The site on this target, an ECF-subfamily RNA polymerase sigma-70 factor from Actinomycetes, mixes greasy helical surface with charged side chains. A binder has to cover the former without leaving the latter buried and unpaired.

Target: MVELNRAVAVSMAQGPAAALRIVDELAAAGALSTSHLLPTVRGELLTRVGRTDEARTELERSVRLCGNERERVVLVSKLAVSDSPSRPWRPS

Starting binder, 91 residues: SDDDDLVDDLLQYVRDVAEVVRRSGGKGDPKEGFVKAFDKFSDRVKKYAKDPAIEELISVTQVLPFVLIDDVSDDEAEEAIEAIIRDRLES

Co-folded model of the target and the binder:
């Protein structure tokens, strides 16, 4: 959990690509495998770097793992935004 | 109460993050502000975290501003996060 919180701080300070590397290492190590927080952070980072299909997959997993109804509402709203990006991300 | 103190400390982090974003206007180098907010929060919550539910609540509080920061206003983010915090404490 401490490492996930550091990845969020790195994203805010150094950008989402650097933070995504940290989060991918946590996922590969099997850390937080039952927590909705890892796919929540990973999904947001993937959105910010323009990997929208992957972001959707992670956010859907976060919704399935989330046990708090109010928190799930936030995650569902993120899915709606990722389906209809109002601002073009420039992956191409 | 002890719950009120915890809620206040968690929401102060949300406000500190919002202030860093507001002050930077989305430009400049906000790194020092985020590090300061993160370190201050980490120090303040050491007195609480012995229970897995509280540890998860602290982690949720660190993640949610990141998720909401570009999507809603500061007031909307704080209100949503406060509602989540209080709901988790009551369940």
């Amino acid at each position: 959990m401490v490492e996930l919180n550091r990845a969020v701080a790195v994203s805010m300070a150094q950008g989402p690509a650097a933070a995504l590397r940290i989060v991918d290492e946590l996922a590969a190590a099997g850390a937080l495998s039952t927590s909705h927080l890892l796919p929540t952070v990973r999904g947001e980072l993937l959105t910010r770097v323009g990997r929208t299909d992957e972001a959707r997959t992670e956010l859907e997993r976060s919704v399935r793992l989330c046990g708090n109804e109010r928190e799930r509402v936030v995650l569902v709203s993120k899915l709606a935004v990722s389906d209809s990006p109002s601002r073009p991300w420039r992956p191409s | 109460s002890d719950d009120d103190d915890l809620v206040d400390d968690l929401l102060q982090y949300v406000r500190d993050v919002a202030e860093v974003v507001r002050r930077s206007g989305g430009k400049g180098d906000p790194k020092e502000g985020f590090v300061k907010a993160f370190d201050k929060f980490s120090d303040r919550v050491k007195k609480y975290a012995k229970d897995p539910a509280i540890e998860e609540l602290i982690s949720v509080t660190q993640v949610l501003p990141f998720v909401l920061i570009d999507d809603v206003s500061d007031d909307e983010a704080e209100e949503a996060i406060e509602a989540i915090i209080r709901d988790r404490l009551e369940s």

All structures here are modeled, and every binding outcome is a prediction drawn from them, not a measurement.

## Mutant 1

In silico, changing binder glutamine 62 to leucine and aspartate 74 to proline should raise affinity, so both are kept. Leu62 gives up a hydrogen bond to target Asn5 but still packs against it, suggesting that the bond is dispensable. Pro74 makes no lasting contact.

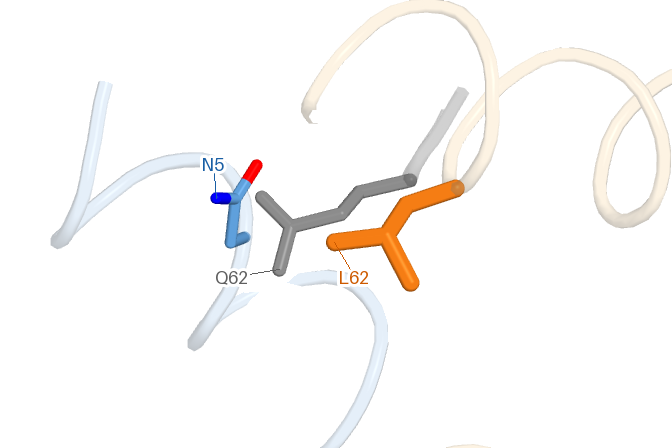
Glutamine 62 to leucine beside target Asn5, with the old side chain gray, the new orange and target residues blue. The close-ups each come from a single predicted structure, whose polar contacts are dashed; only those that persist from model to model count as bonds in the text.

## Mutant 2

The variant with valine 63 to tyrosine and aspartate 71 to asparagine is predicted to bind less tightly than the best design so far. Tyr63 adds hydrogen bonds to target His36 and Glu71, but may crowd valine's niche on Leu37, Thr40 and Val41. Neutral Asn71 loses the salt bridge to target Lys78.

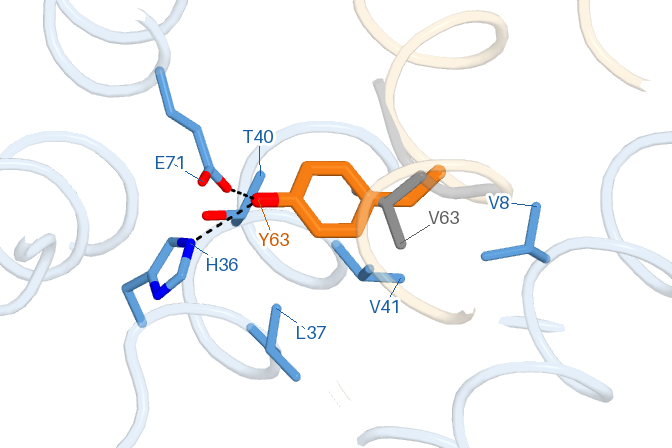
Valine 63 to tyrosine near target His36, Leu37, Thr40, Val41 and Glu71.

## Mutant 3

Relative to the best design so far, tyrosine 13 to proline with leucine 62 to isoleucine makes a poorer predicted binder. Ile62 keeps target Asn5 and adds Val8, while position 13 loses only a glancing contact with Met12. Proline may instead disturb the binder's first helix.

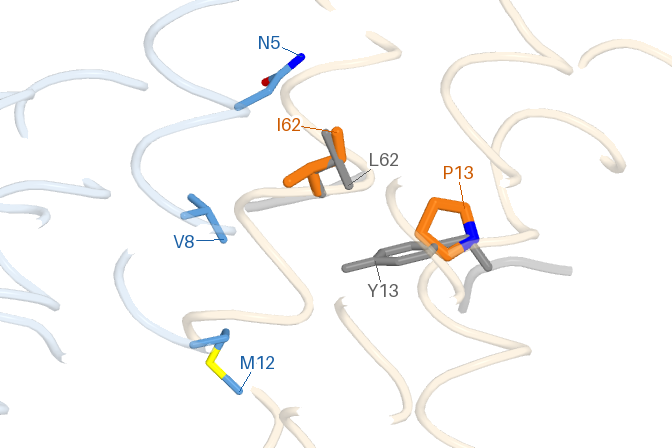
Leucine 62 to isoleucine and tyrosine 13 to proline, with target Asn5, Val8 and Met12.

## Mutant 4

Serine 59 to alanine with isoleucine 69 to valine should leave affinity about unchanged, and neither is kept. Ala59 still touches target Met1 but cannot hydrogen-bond to Asn5, apparently at little cost. Position 69 grazes target Arg48 either way.

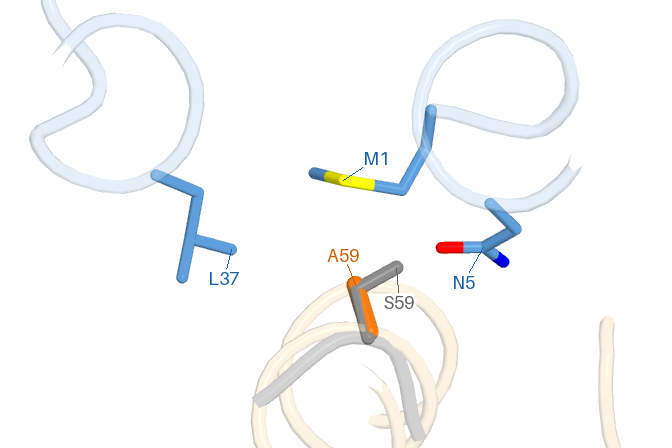
Serine 59 to alanine near target Met1, Asn5 and Leu37.

## Mutant 5

With alanine 83 to tyrosine and isoleucine 84 to tyrosine, predicted binding is far weaker. The original pair lies against target Arg70, with Ile84 also on Glu71. Two large rings may not fit there, though the model finds no reliable placement to inspect.

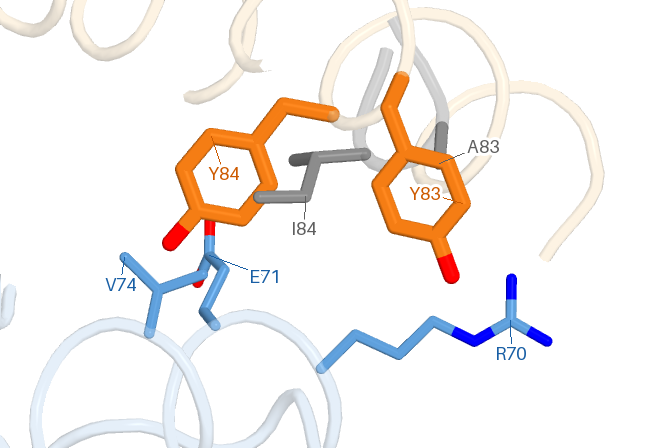
Alanine 83 and isoleucine 84 to tyrosine, with target Arg70, Glu71 and Val74.

## Mutant 6

Lysine 31 to arginine with phenylalanine 38 to tyrosine makes a better predicted binder, and both carry forward. The ring at 38 shifts from target Asn5 and Ala9 to Ala9 and Met12, plausibly a better nonpolar match. Arg31 keeps target Ala13 but leaves Met12.

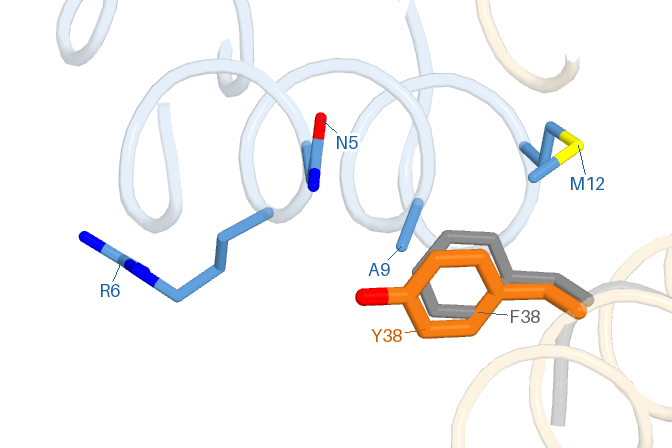
Phenylalanine 38 to tyrosine near target Asn5, Arg6, Ala9 and Met12.

## Mutant 7

In silico, tyrosine 13 to leucine, phenylalanine 34 to alanine and phenylalanine 66 to tyrosine should lower affinity sharply. Leu13 loses a faint touch on target Met12. Ala34 still reaches Met12, but removing the ring may hollow out the binder. Tyr66 hydrogen-bonds to target Ser11, yet burying a hydroxyl can cost more than it returns.

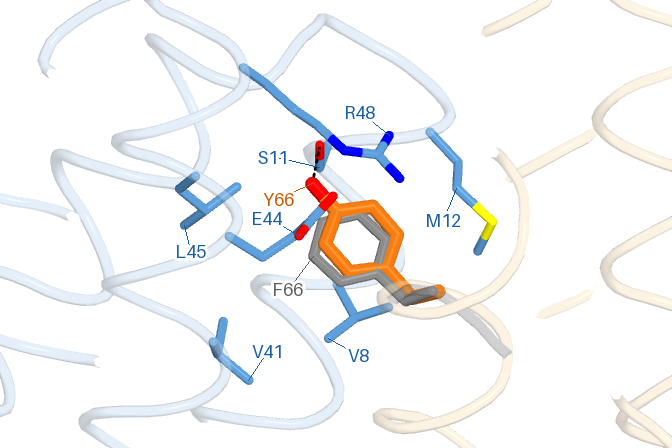
Phenylalanine 66 to tyrosine among target Val8, Ser11, Met12, Glu44, Leu45 and Arg48.

## Mutant 8

The variant with valine 35 to tyrosine and tyrosine 38 to phenylalanine is expected to bind less tightly. Phe38 returns from target Met12 to Asn5, and Tyr35 trades Ala13 for Ala9. Both rings now rest on Ala9 and may compete for room.

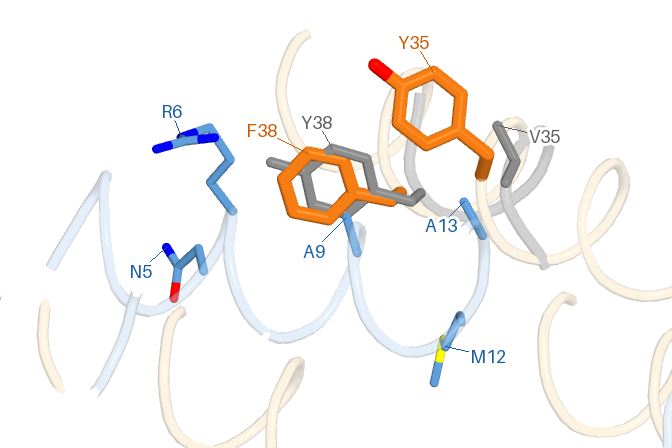
Valine 35 to tyrosine and tyrosine 38 to phenylalanine, with target Asn5, Ala9, Met12 and Ala13.

## Mutant 9

Tyrosine 38 to leucine, phenylalanine 66 to methionine and aspartate 87 to alanine make a poorer predicted binder. Leu38 keeps the same partners. Met66 gains target Val41 but loses packing on Ser11, Leu45 and Arg48, suggesting that a ring fills this pocket better. Ala87 forfeits the hydrogen bond to target Asn68.

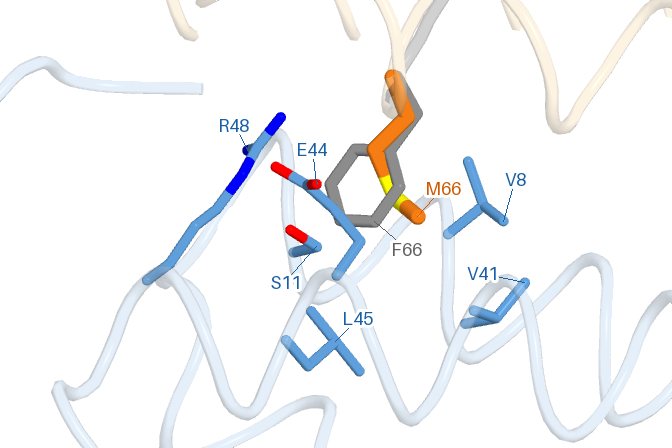
Phenylalanine 66 to methionine among target Val8, Ser11, Val41, Glu44, Leu45 and Arg48.

## Mutant 10

Arginine 31 to tryptophan with isoleucine 84 to valine should lower affinity. Trp31 moves from target Ala13 to Met12, and the smaller Val84 still meets Arg70 and Glu71. These contacts offer no clear explanation.

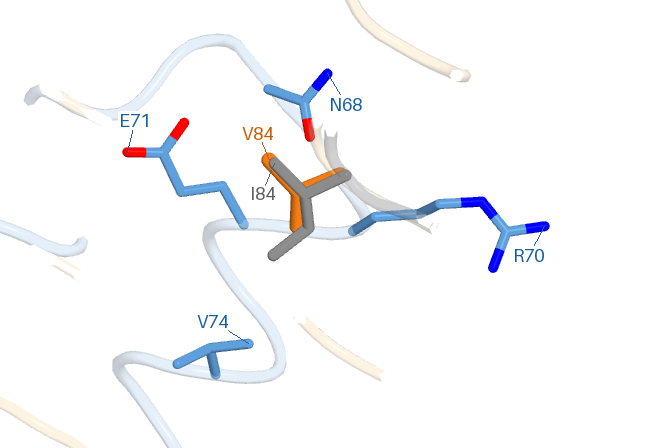
Isoleucine 84 to valine near target Asn68, Arg70, Glu71 and Val74.

## Mutant 11

The variant with leucine 64 to glutamine, proline 65 to valine and valine 67 to isoleucine is predicted to bind more tightly and becomes the best design so far. The longer Ile67 shifts its packing from target Lys78 to Thr40, Glu44 and Val74, keeping its backbone hydrogen bond to Lys78. Binder Asp70 also escapes a close approach to like-charged target Glu44. Position 64 remains marginal and 65 makes no lasting contact, though removing proline may steady the helix.

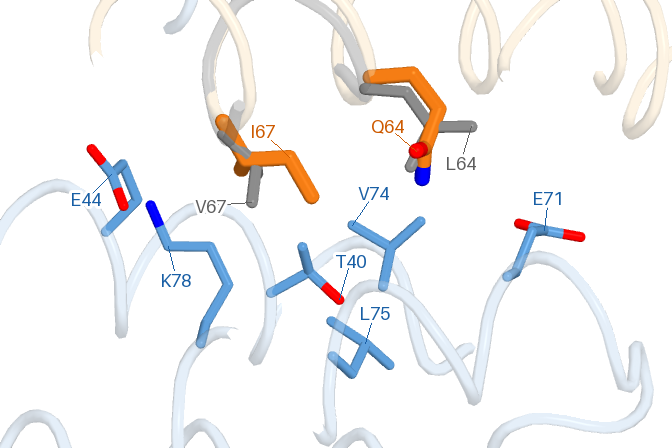
Valine 67 to isoleucine and leucine 64 to glutamine, with target Thr40, Glu44, Glu71, Val74 and Lys78.

## Mutant 12

Glycine 28 to glutamate, valine 35 to alanine and glutamate 55 to lysine make a better predicted binder, and all are kept. Position 35 only brushes target Ala13 before and after, and the others stay clear of the target, so contacts do not account for the gain.

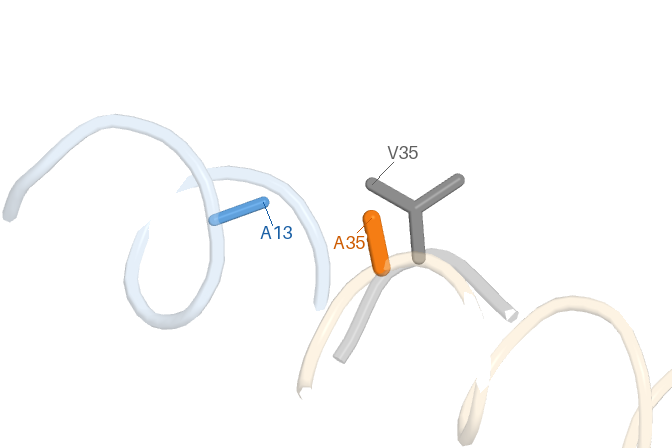
Valine 35 to alanine beside target Ala13.

## Mutant 13

In silico, aspartate 51 to threonine with alanine 83 to glycine should make little difference to affinity, and neither is kept. Position 51 lies off the interface. Gly83 largely loses target Arg70, suggesting that alanine's methyl contributes little.

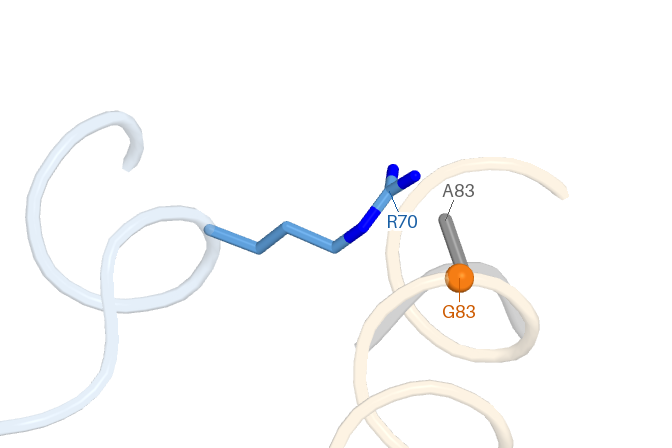
Alanine 83 to glycine beside target Arg70.

## Mutant 14

With leucine 62 to phenylalanine, valine 63 to lysine and aspartate 71 to valine, the binder is predicted to bind far less tightly. Phe62 still packs on target Asn5. Lys63 bonds to target His36 and Glu71 but abandons Val41, bringing charge to a largely nonpolar patch. Val71 cannot pair with target Lys78, and binder Asp70 loses its salt bridge to Arg48.

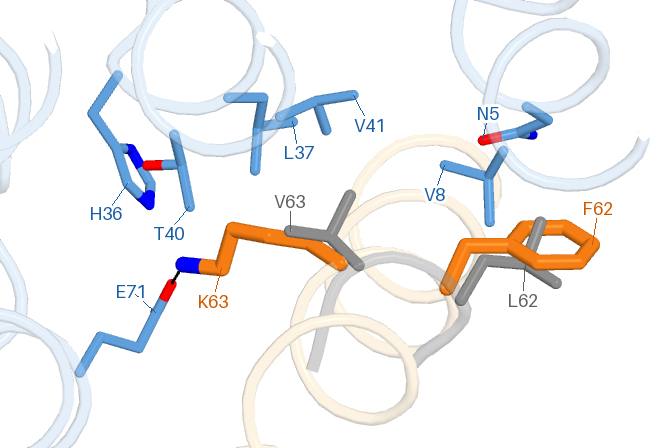
Valine 63 to lysine and leucine 62 to phenylalanine, with target Asn5, His36, Leu37, Val41 and Glu71.

## Mutant 15

Valine 21 to threonine, leucine 62 to phenylalanine and serine 73 to glycine make a poorer predicted binder. Phe62 adds target Val8 to Asn5, as isoleucine did, again without an overall benefit. Positions 21 and 73 make no lasting contact, so the cause is unclear.

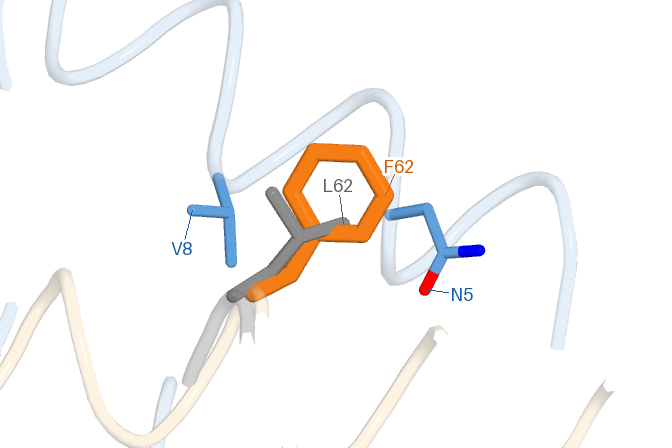
Leucine 62 to phenylalanine near target Asn5 and Val8.

## Mutant 16

Isoleucine 67 to valine with arginine 88 to glutamate should lower affinity. Val67 no longer reaches target Thr40 or Val74. Glu88 replaces a salt bridge to target Glu71 with likely repulsion, and hydrogen-bonds to Asn68 while binder Asp87 loses that bond.

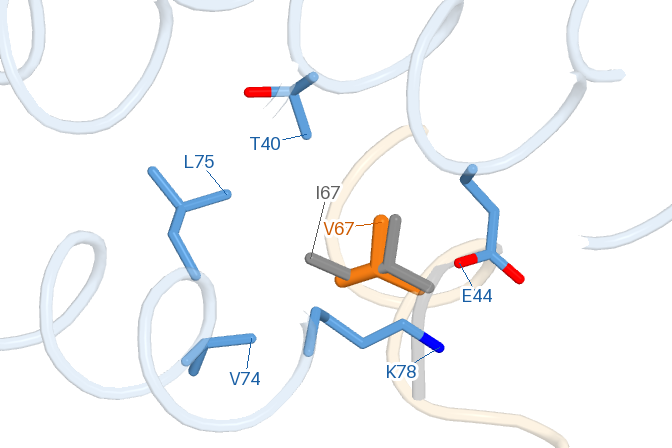
Isoleucine 67 to valine near target Thr40, Glu44, Val74 and Lys78.

## Mutant 17

The variant with phenylalanine 66 to tyrosine, serine 73 to aspartate and arginine 88 to aspartate is expected to bind less tightly. Tyr66 again hydrogen-bonds to target Ser11, here losing Leu45. Asp88 repeats glutamate's unfavorable approach to target Glu71, while Asp73 makes no lasting contact.

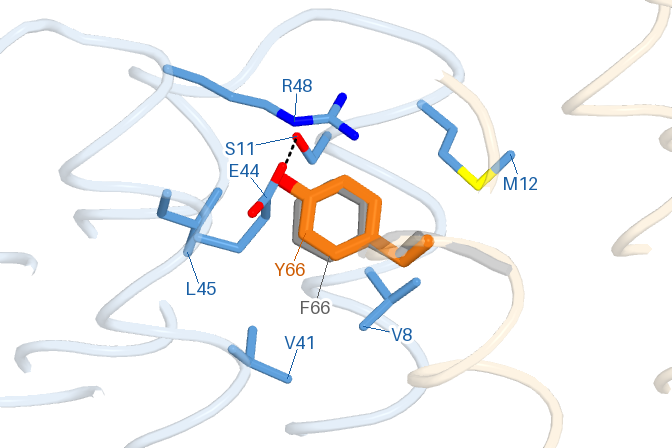
Phenylalanine 66 to tyrosine among target Val8, Ser11, Met12, Glu44, Leu45 and Arg48.

## What this target wants

The best design overall is mutant 12, which also carries the substitutions of mutants 1, 6 and 11. It is predicted to bind far better than the start, with a confidently modeled interface.

Final binder: SDDDDLVDDLLQYVRDVAEVVRRSGGKEDPREGFAKAYDKFSDRVKKYAKDPAIKELISVTLVQVFILIDDVSPDEAEEAIEAIIRDRLES

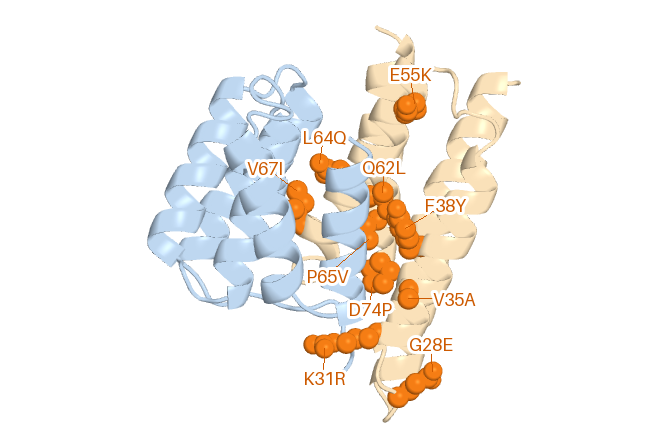
The final complex, target pale blue and binder pale orange, with side chains that differ from the start as orange spheres.

Because substitutions always came in groups, preferences at single positions are inferences. The predictions favor a nonpolar center on the binder's third helix: Phe66 in the pocket between target Val8, Met12 and Leu45, compact Val63 on Leu37 and Val41, Ile67 reaching Thr40 and Val74, and Leu62 against Asn5. Alongside, they favor binder rings Phe34 and Tyr38 over target Met12 and Ala9, with Arg31 by Ala13.

Around the rim, they favor complementary partners: binder Asp70 with target Arg48, Asp71 with Lys78, Arg88 with Glu71, and Asp87 with Asn68. They argue against paired bulky rings at binder positions 83 and 84, an acid at 88, an uncharged residue at 71, and trading snug packing at 63 or 66 for extra polar bonds.